# Side-chain recognition at the surface of a Streptomyces DUF1963 protein

The target is a DUF1963 domain-containing protein from Streptomyces, and the sequence used here may represent just one of its domains.

Target sequence: MKAYALDFAPERGDRRSAVSRLGGEPVWLDEPQWSLSSRDAGPMTFLAQFRVPEGPAMAMAYLFMNMEGAYTWQPDGGQDALILMPDGRVPPWGRQAPVVNGPLLRGADGRAVCHEVRLTPGTVGEDYIQHIGRQPNWLQGDETPEGWTFLLQLDSMQLCDVVVNFGDLGVGYAFISPDRREGRFLWQSG

The binding site consists mostly of loops, bordered by short stretches of strand. The starting binder is a 66-residue miniprotein that approaches it with a helix and three strands.

Starting binder: MTVREMRASQRAVARSTRRFLAAIGIEMAADPRPAEDDGVYVRLASGRRAKFWHDDDGRLRARRLR

Structure prediction before any mutation:
């Protein structure tokens, strides 16, 4: 997968377009499918959506996480979800609701945020380890699901404008299944 | 940048950093310390260290130390 450095900037222009973004409300390619926590049955916070590279022209990944919950680092703990569209498969522990709204990503001041994504070809140095493609930069051991493709990683230290809890100086990692129908997310802290 | 502006920046960064870390439940071991530039150094209760600063757009940025 071709590599791109990720950065985020306050949104300008049309918020309703189906583009990559951090926060805001999801822009669904198909029927809305808000991910629910399997532990408390409540809607999880919508973190981000990303256009999936090197796949169908209109492929999107939607990232949810229960910001107030435990066990959010585990990909199968039911406290996060990476949902693909179109034709995404929901794993056995996943739950969805056909609702158009839910908890939004917020900044440290408590206000909702919506940032557009900026991509720069290649990988930025260690100070900017947010990127799409290539290989994950594991803070601890390699936890790549067998046969899965690394999509992107998010560095909580480069998300300081928003409330994203990946533990102490943590990094989140997103993967796509071999058939490109299922997403998986996990995080590690240092 | 003047010394006054640098110190004002360091105070603003320290406020942003406290707010961010508090919002995600991470404790500092001590108050942020001024860096050699307009940012600050932070040591977390876990012992991990980071540098924080505002970028050209005023957004809080950070990087891990060692």
């Amino acid at each position: 997968m071709k590599a791109y450095a990720l950065d985020f900037a306050p949104e300008r222009g049309d918020r309703r377009s189906a583009v990559s973004r951090l926060g805001g409300e999801p822009v669904w390619l198909d029927e809305p499918q808000w991910s629910l926590s399997s532990r408390d049955a409540g809607p999880m916070t919508f973190l981000a959506q990303f256009r999936v590279p090197e796949g169908p022209a209109m492929a999107m990944a939607y990232l949810f996480m229960n910001m107030e919950g435990a066990y959010t680092w585990q990909p199968d703990g039911g406290q996060d979800a990476l949902i693909l569209m179109p034709d995404g498969r929901v794993p056995p522990w996943g739950r969805q609701a056909p609702v158009v709204n839910g908890p939004l990503l917020r900044g440290a001041d408590g206000r909702a945020v919506c940032h557009e994504v900026r991509l720069t070809p290649g990988t930025v140095g260690e100070d900017y380890i947010q990127h799409i493609g290539r290989q994950p930069n594991w803070l601890q051991g390699d936890e790549t699901p067998e046969g899965w493709t690394f999509l992107l990683q998010l560095d909580s230290m480069q998300l300081c404008d928003v409330v994203v809890n990946f533990g102490d100086l943590g990094v989140g990692y997103a993967f796509i299944s071999p058939d490109r129908r299922e997403g998986r997310f996990l995080w590690q802290s240092g | 940048m003047t010394v006054r502006e640098m110190r004002a920046s360091q105070r603003a960064v320290a406020r942003s950093t406290r707010r961010f870390l508090a919002a995600i439940g991470i404790e500092m071991a001590a108050d942020p310390r001024p860096a050699e530039d307009d940012g600050v150094y932070v040591r977390l209760a876990s012992g991990r260290r980071a540098k924080f600063w505002h970028d050209d757009d005023g957004r809080l940025r950070a990087r891990r130390l060692r």

The core of the site runs from target D155 to G170 and mixes nonpolar side chains (M157, C160, V163, L169) with aspartates and accessible backbone groups. Target F8, A108 and G190 lie around it.

All structures and outcomes here are computed, so each verdict reflects a modelled interface and not a laboratory measurement. Each mutant is made from, and compared with, the incumbent, the best design at that point.

## A62I

The binder substitution A62I is predicted to be deleterious. In the third strand, A62 rests against target M157 while its backbone hydrogen-bonds to M157 and Q158. The mutant cannot be placed reliably on the target. A plausible inference is that branched isoleucine needs more room than this close backbone approach allows.

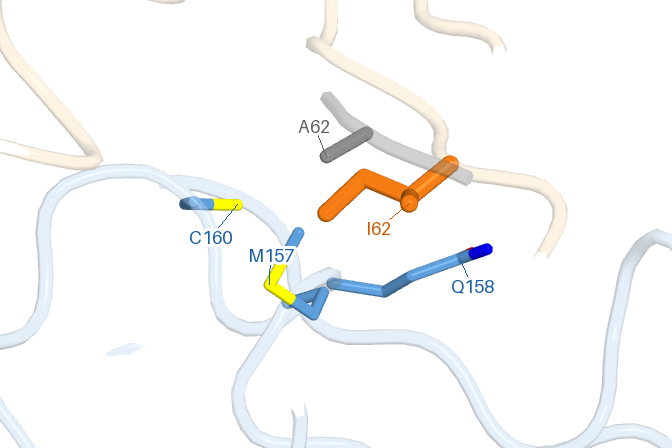
A62I is shown near target M157, Q158 and C160, with the old side chain gray, the new one orange and target residues blue. These views use one predicted model apiece and draw its polar contacts as dashes; a bond that most other predictions lack is treated as absent in the text.

## R19L, A23L and R59E

The mutant carrying R19L, A23L and R59E is expected to be a weaker binder. Helix residues R19 and A23 both lie against target A108, and R59, in the third strand, hydrogen-bonds to the backbone of target F8. No dependable binding arrangement emerges for the mutant. Leucine may crowd position 23, and glutamate cannot donate a hydrogen bond as arginine does, but the individual effects are unresolved.

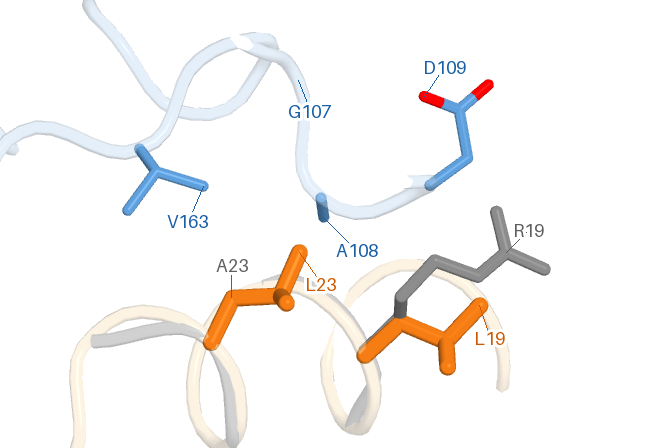
A23L and R19L are overlaid on the earlier design's pose beside target G107, A108, D109 and V163.

## A23G

A23G alone is predicted to weaken binding. It removes the methyl group that meets target A108, and the mutant's placement becomes uncertain. Glycine also tends to destabilize helices, so the cost could come from the lost contact, a looser helix or both.

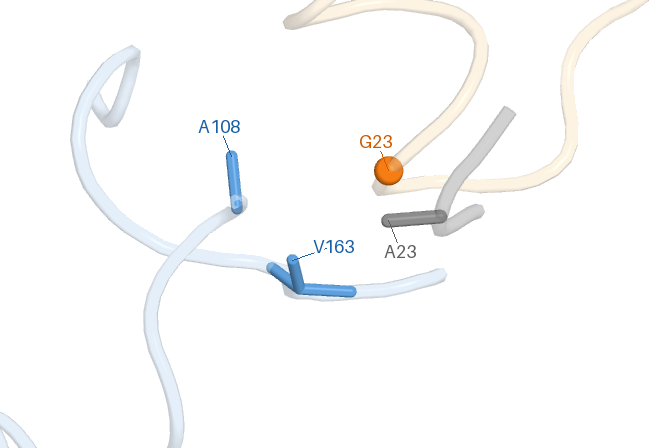
A23G is shown with target A108 and V163.

## R49W, F52V and R64I

Together, R49W, F52V and R64I are predicted to be deleterious. In the second strand, R49 only grazes target L169, while F52 lies against M157. Binder R64, in the third strand, forms a salt bridge with D155, hydrogen-bonds to the backbone of L169 and G170, and leans on L169.

The mutant has no reliable docked position. Isoleucine cannot supply arginine's polar interactions and valine has less reach than phenylalanine, though no single substitution can be blamed.

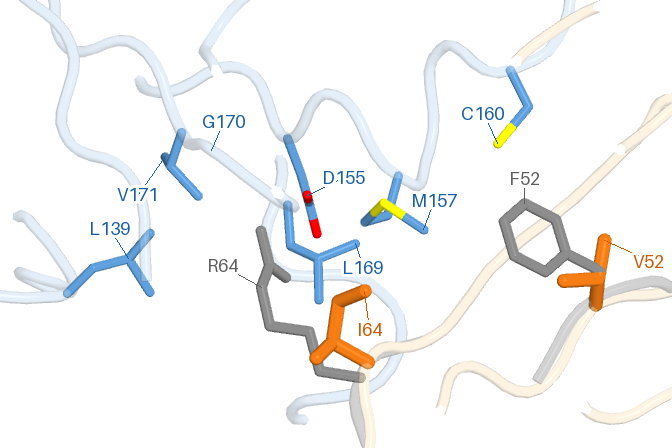
R64I and F52V are superimposed on the earlier pose among target L139, D155, M157, C160, L169, G170 and V171.

## A62L

With A62L, a weaker binder is expected. Alanine's contact with target M157 and its backbone bonds to M157 and Q158 give way to an uncertain complex. Leucine branches farther from the backbone than isoleucine yet also fares poorly, which points to bulk as the likely problem.

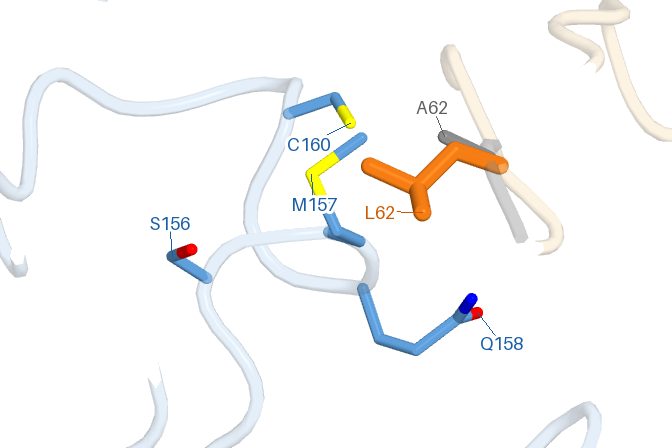
A62L is laid onto the earlier pose beside target S156, M157, Q158 and C160.

## F20W

F20W is predicted to be beneficial, and the mutant becomes the incumbent. In the helix, phenylalanine offers only a nonpolar contact with target C160. Tryptophan keeps that contact and adds hydrogen bonding to the backbone of C160 and V162, while binder R64 gains contact with M157. The indole seems suited to this loop because it combines a broad aromatic face with an NH donor.

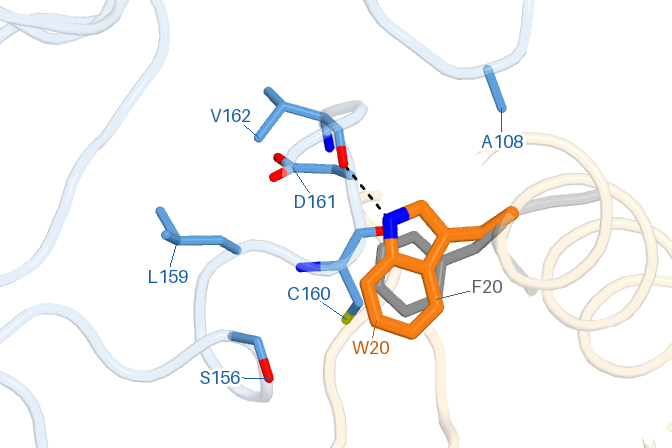
F20W is shown among target A108, S156, L159, C160, D161 and V162.

## A62G

The A62G mutant is expected to be a much stronger binder and takes over as the incumbent, retaining W20. Glycine gives up alanine's side-chain contact with target M157 but keeps the backbone hydrogen bond. It also recovers the backbone bond to Q158, which is missing in the F20W design.

Elsewhere, binder W20 now touches S156, I24 touches N165, and R61 hydrogen-bonds to the Q158 backbone. Taken with the isoleucine and leucine results, this suggests that even a methyl group keeps the strand from seating fully.

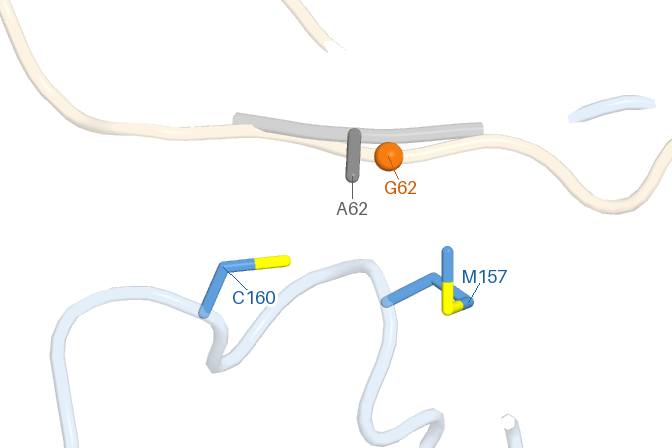
A62G is shown beside target M157 and C160.

## R63A

R63A is predicted to be strongly deleterious. Arginine at this third-strand position lies against target D127. Alanine loses that contact and merely brushes M157, and the binder shifts on the target. A side chain long enough to reach D127 may help hold the strand in place.

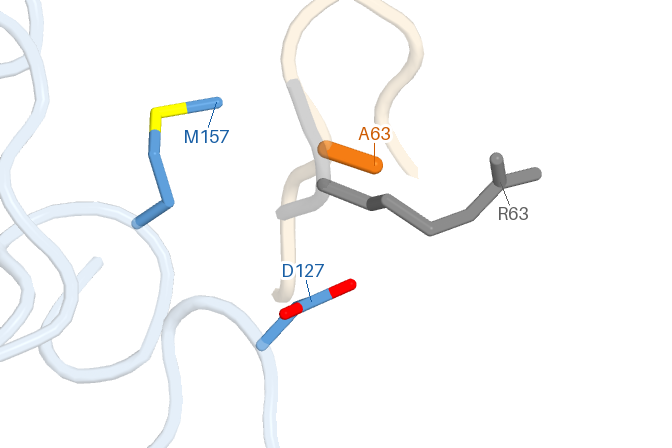
R63A is shown with target D127 and M157.

## M6L, R7K and R63Q

The combination of M6L, R7K and R63Q is predicted to be neutral, so the incumbent stays. Binder loop positions 6 and 7 make no consistent target contact before or after. Q63 preserves arginine's contact with target D127 and adds a hydrogen bond to it. In this company, an uncharged polar side chain appears adequate where alanine is not.

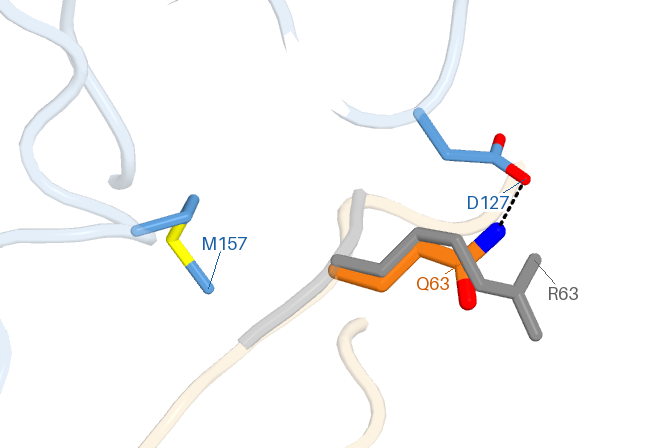
R63Q is shown near target D127 and M157.

## W20Y, M28L and W53V

No appreciable change in binding is expected from W20Y, M28L and W53V, and they are not kept. Loop position 28 and strand position 53 have no lasting target contact in either design. Y20 still lies against target C160, but hydrogen-bonds to the backbone of S156 in place of C160 and V162. Binder I24 loses its side-chain contact with N165.

Tyrosine, like tryptophan, pairs an aromatic ring with a donor that phenylalanine lacks, which may explain why it is tolerated.

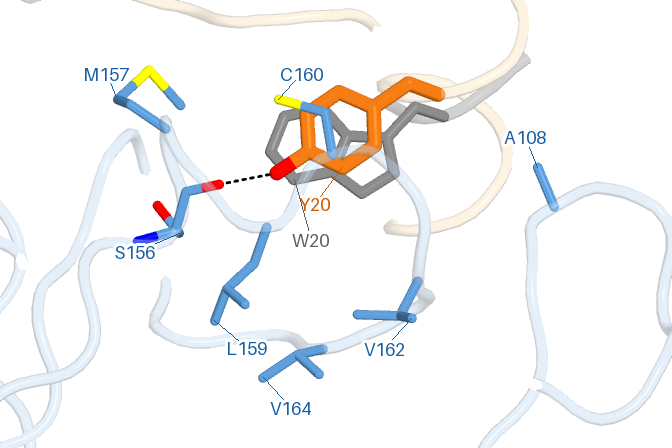
W20Y is shown among target A108, S156, M157, L159, C160, V162 and V164.

## R19Q, I24L and R64Y

A much weaker binder is expected from R19Q, I24L and R64Y. The incumbent's R19 meets target A108, I24 engages V163 and N165, and R64 bridges to D155 while contacting M157, L169 and G170.

The mutant binds in a different predicted position. Q19 has no stable partner, L24 skims target R95 and Q96, and Y64 rests on P43. Binder L44 and S46 lose D168, and R48 loses its hydrogen bond to G190. Removing the R64 interactions is a plausible cause, but the helix substitutions may contribute.

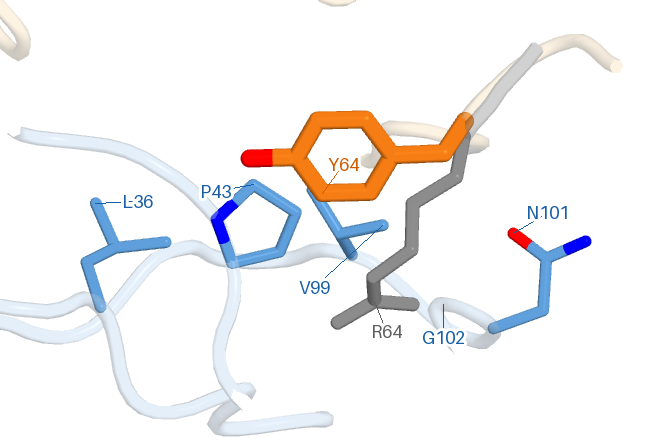
R64Y is shown with the old binder laid onto the new pose, near target L36, P43, V99, N101 and G102.

## L44K, R49N and F52N

L44K, R49N and F52N are jointly predicted to be highly deleterious. L44, in the first strand, lies against target D168 and L169, F52 covers M157 and C160, and R49 has only slight contact with L169. The mutant yields no trustworthy complex. Placing polar side chains at 44 and 52 probably spoils a nonpolar patch, and may also disturb the binder's fold.

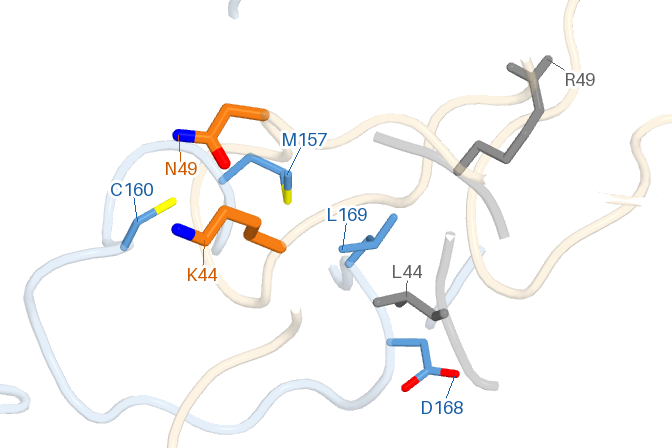
L44K and R49N are overlaid on the earlier pose beside target M157, C160, D168 and L169.

## R48L, F52L and R64K

Predicted binding falls sharply with R48L, F52L and R64K. In the second strand, L48 touches target D168, L169 and G190 but loses arginine's salt bridge to D168 and hydrogen bond to G190. L52 keeps M157 but no longer reaches C160. K64 stays against L169 and bonds to the G190 backbone, giving up the D155 salt bridge, the M157 contact and the backbone bonds to L169 and G170.

Binder R59 gains contact with D161, while W20 loses S156. The substitutions are not separated, but the contacts suggest that lysine's charge cannot replace arginine's spread of hydrogen-bond donors.

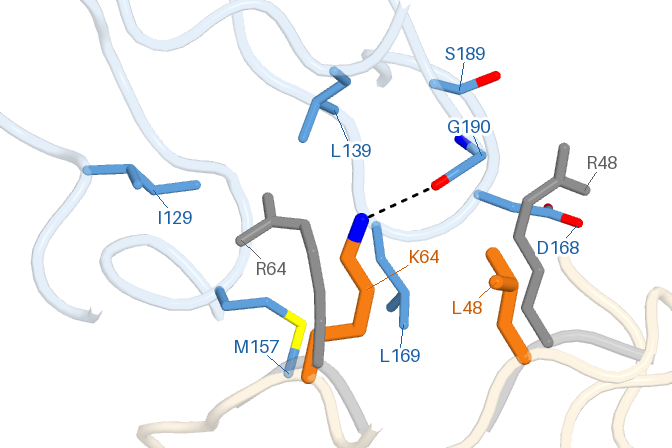
R64K and R48L are shown among target I129, L139, M157, D168, L169, S189 and G190.

## E5M, T17V and R63Q

The mutant with E5M, T17V and R63Q is expected to be a stronger binder, and all three substitutions pass into the new incumbent. Neither loop position 5 nor helix position 17 contacts the target consistently, before or after. Q63 again touches and hydrogen-bonds to target D127, while binder R61 loses its bond to the Q158 backbone.

Since R63Q also appears in a neutral mutant, these contacts do not explain the gain. An indirect effect on the binder's structure is possible.

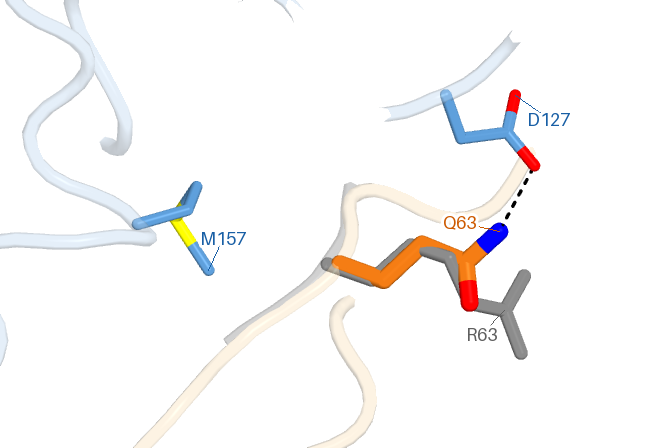
R63Q is shown beside target D127 and M157.

## I24Q

I24Q is predicted to be deleterious. In the helix, isoleucine lies against target V163 and N165, and its backbone hydrogen-bonds to N165. Glutamine makes only glancing contact with V163, V164 and G167.

Binder W20, R59 and R64 gain contacts with L169, D161 and L139 respectively, but R61 loses its hydrogen bond to Q158 and Q63 loses D127. A polar amide probably fits the surface around V163 less well than a compact hydrocarbon.

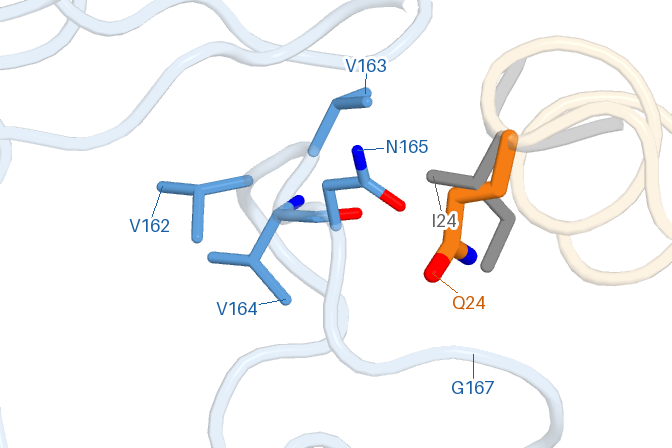
I24Q is shown beside target V162, V163, V164, N165 and G167.

## Q63R

Restoring arginine through Q63R is predicted to be neutral, and the incumbent keeps glutamine. Both residues lie against target D127, with a salt bridge replacing glutamine's hydrogen bond. Their equivalence suggests that the earlier gain comes from E5M, T17V or both, and that position 63 needs reach and polarity more than charge.

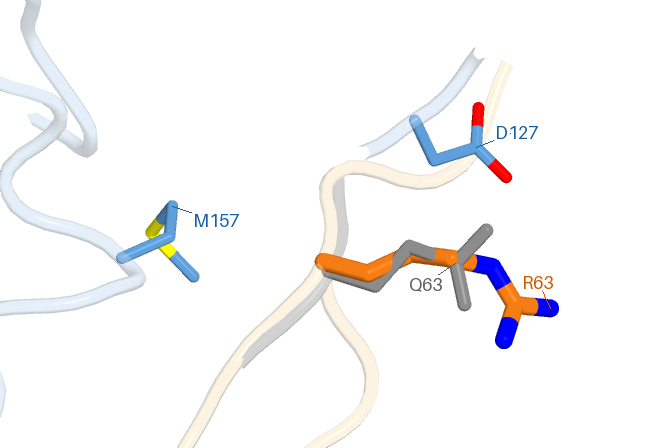
Q63R is shown with target D127 and M157.

## The final design and what the target favors

The best design overall carries E5M, T17V, F20W, A62G and R63Q. It is expected to be a much stronger binder than the starting design, and its interface is modelled with confidence.

Final binder: MTVRMMRASQRAVARSVRRWLAAIGIEMAADPRPAEDDGVYVRLASGRRAKFWHDDDGRLRGQRLR

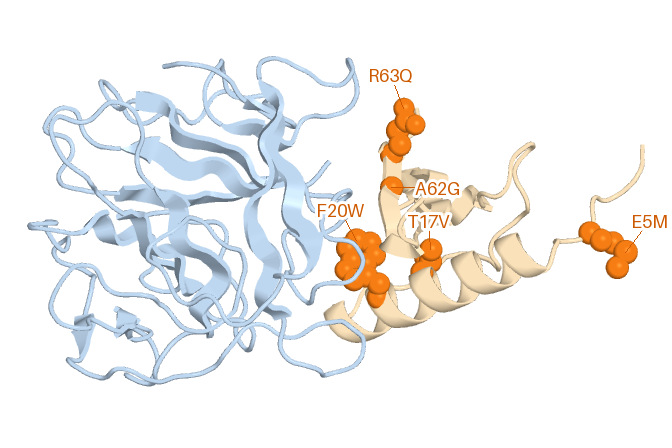
The whole final complex is shown with the target pale blue, the binder pale orange and the side chains that differ from the start as orange spheres.

The predictions favor a binder whose third strand comes close to target M157 and Q158. Glycine is preferred at binder position 62, and position 63 needs a long polar side chain, glutamine or arginine, to reach D127. Nearby, binder R59 and R61 form salt bridges with target D7 in the final model.

In the helix, the predictions favor an aromatic hydrogen-bond donor at position 20 against target C160: tryptophan, with tyrosine apparently tolerated. Alanine at 23 suits A108, and isoleucine at 24 suits V163 and N165.

Mutants with several substitutions give less direct support for keeping L44 and F52 against target L169, M157 and C160, R48 at G190, and R64 between D155 and the L169–G170 backbone. The changes to avoid, as modelled, are bulk at 62, glycine at 23, alanine at 63, glutamine at 24, and combinations that strip away the nonpolar patch or the R64 interactions.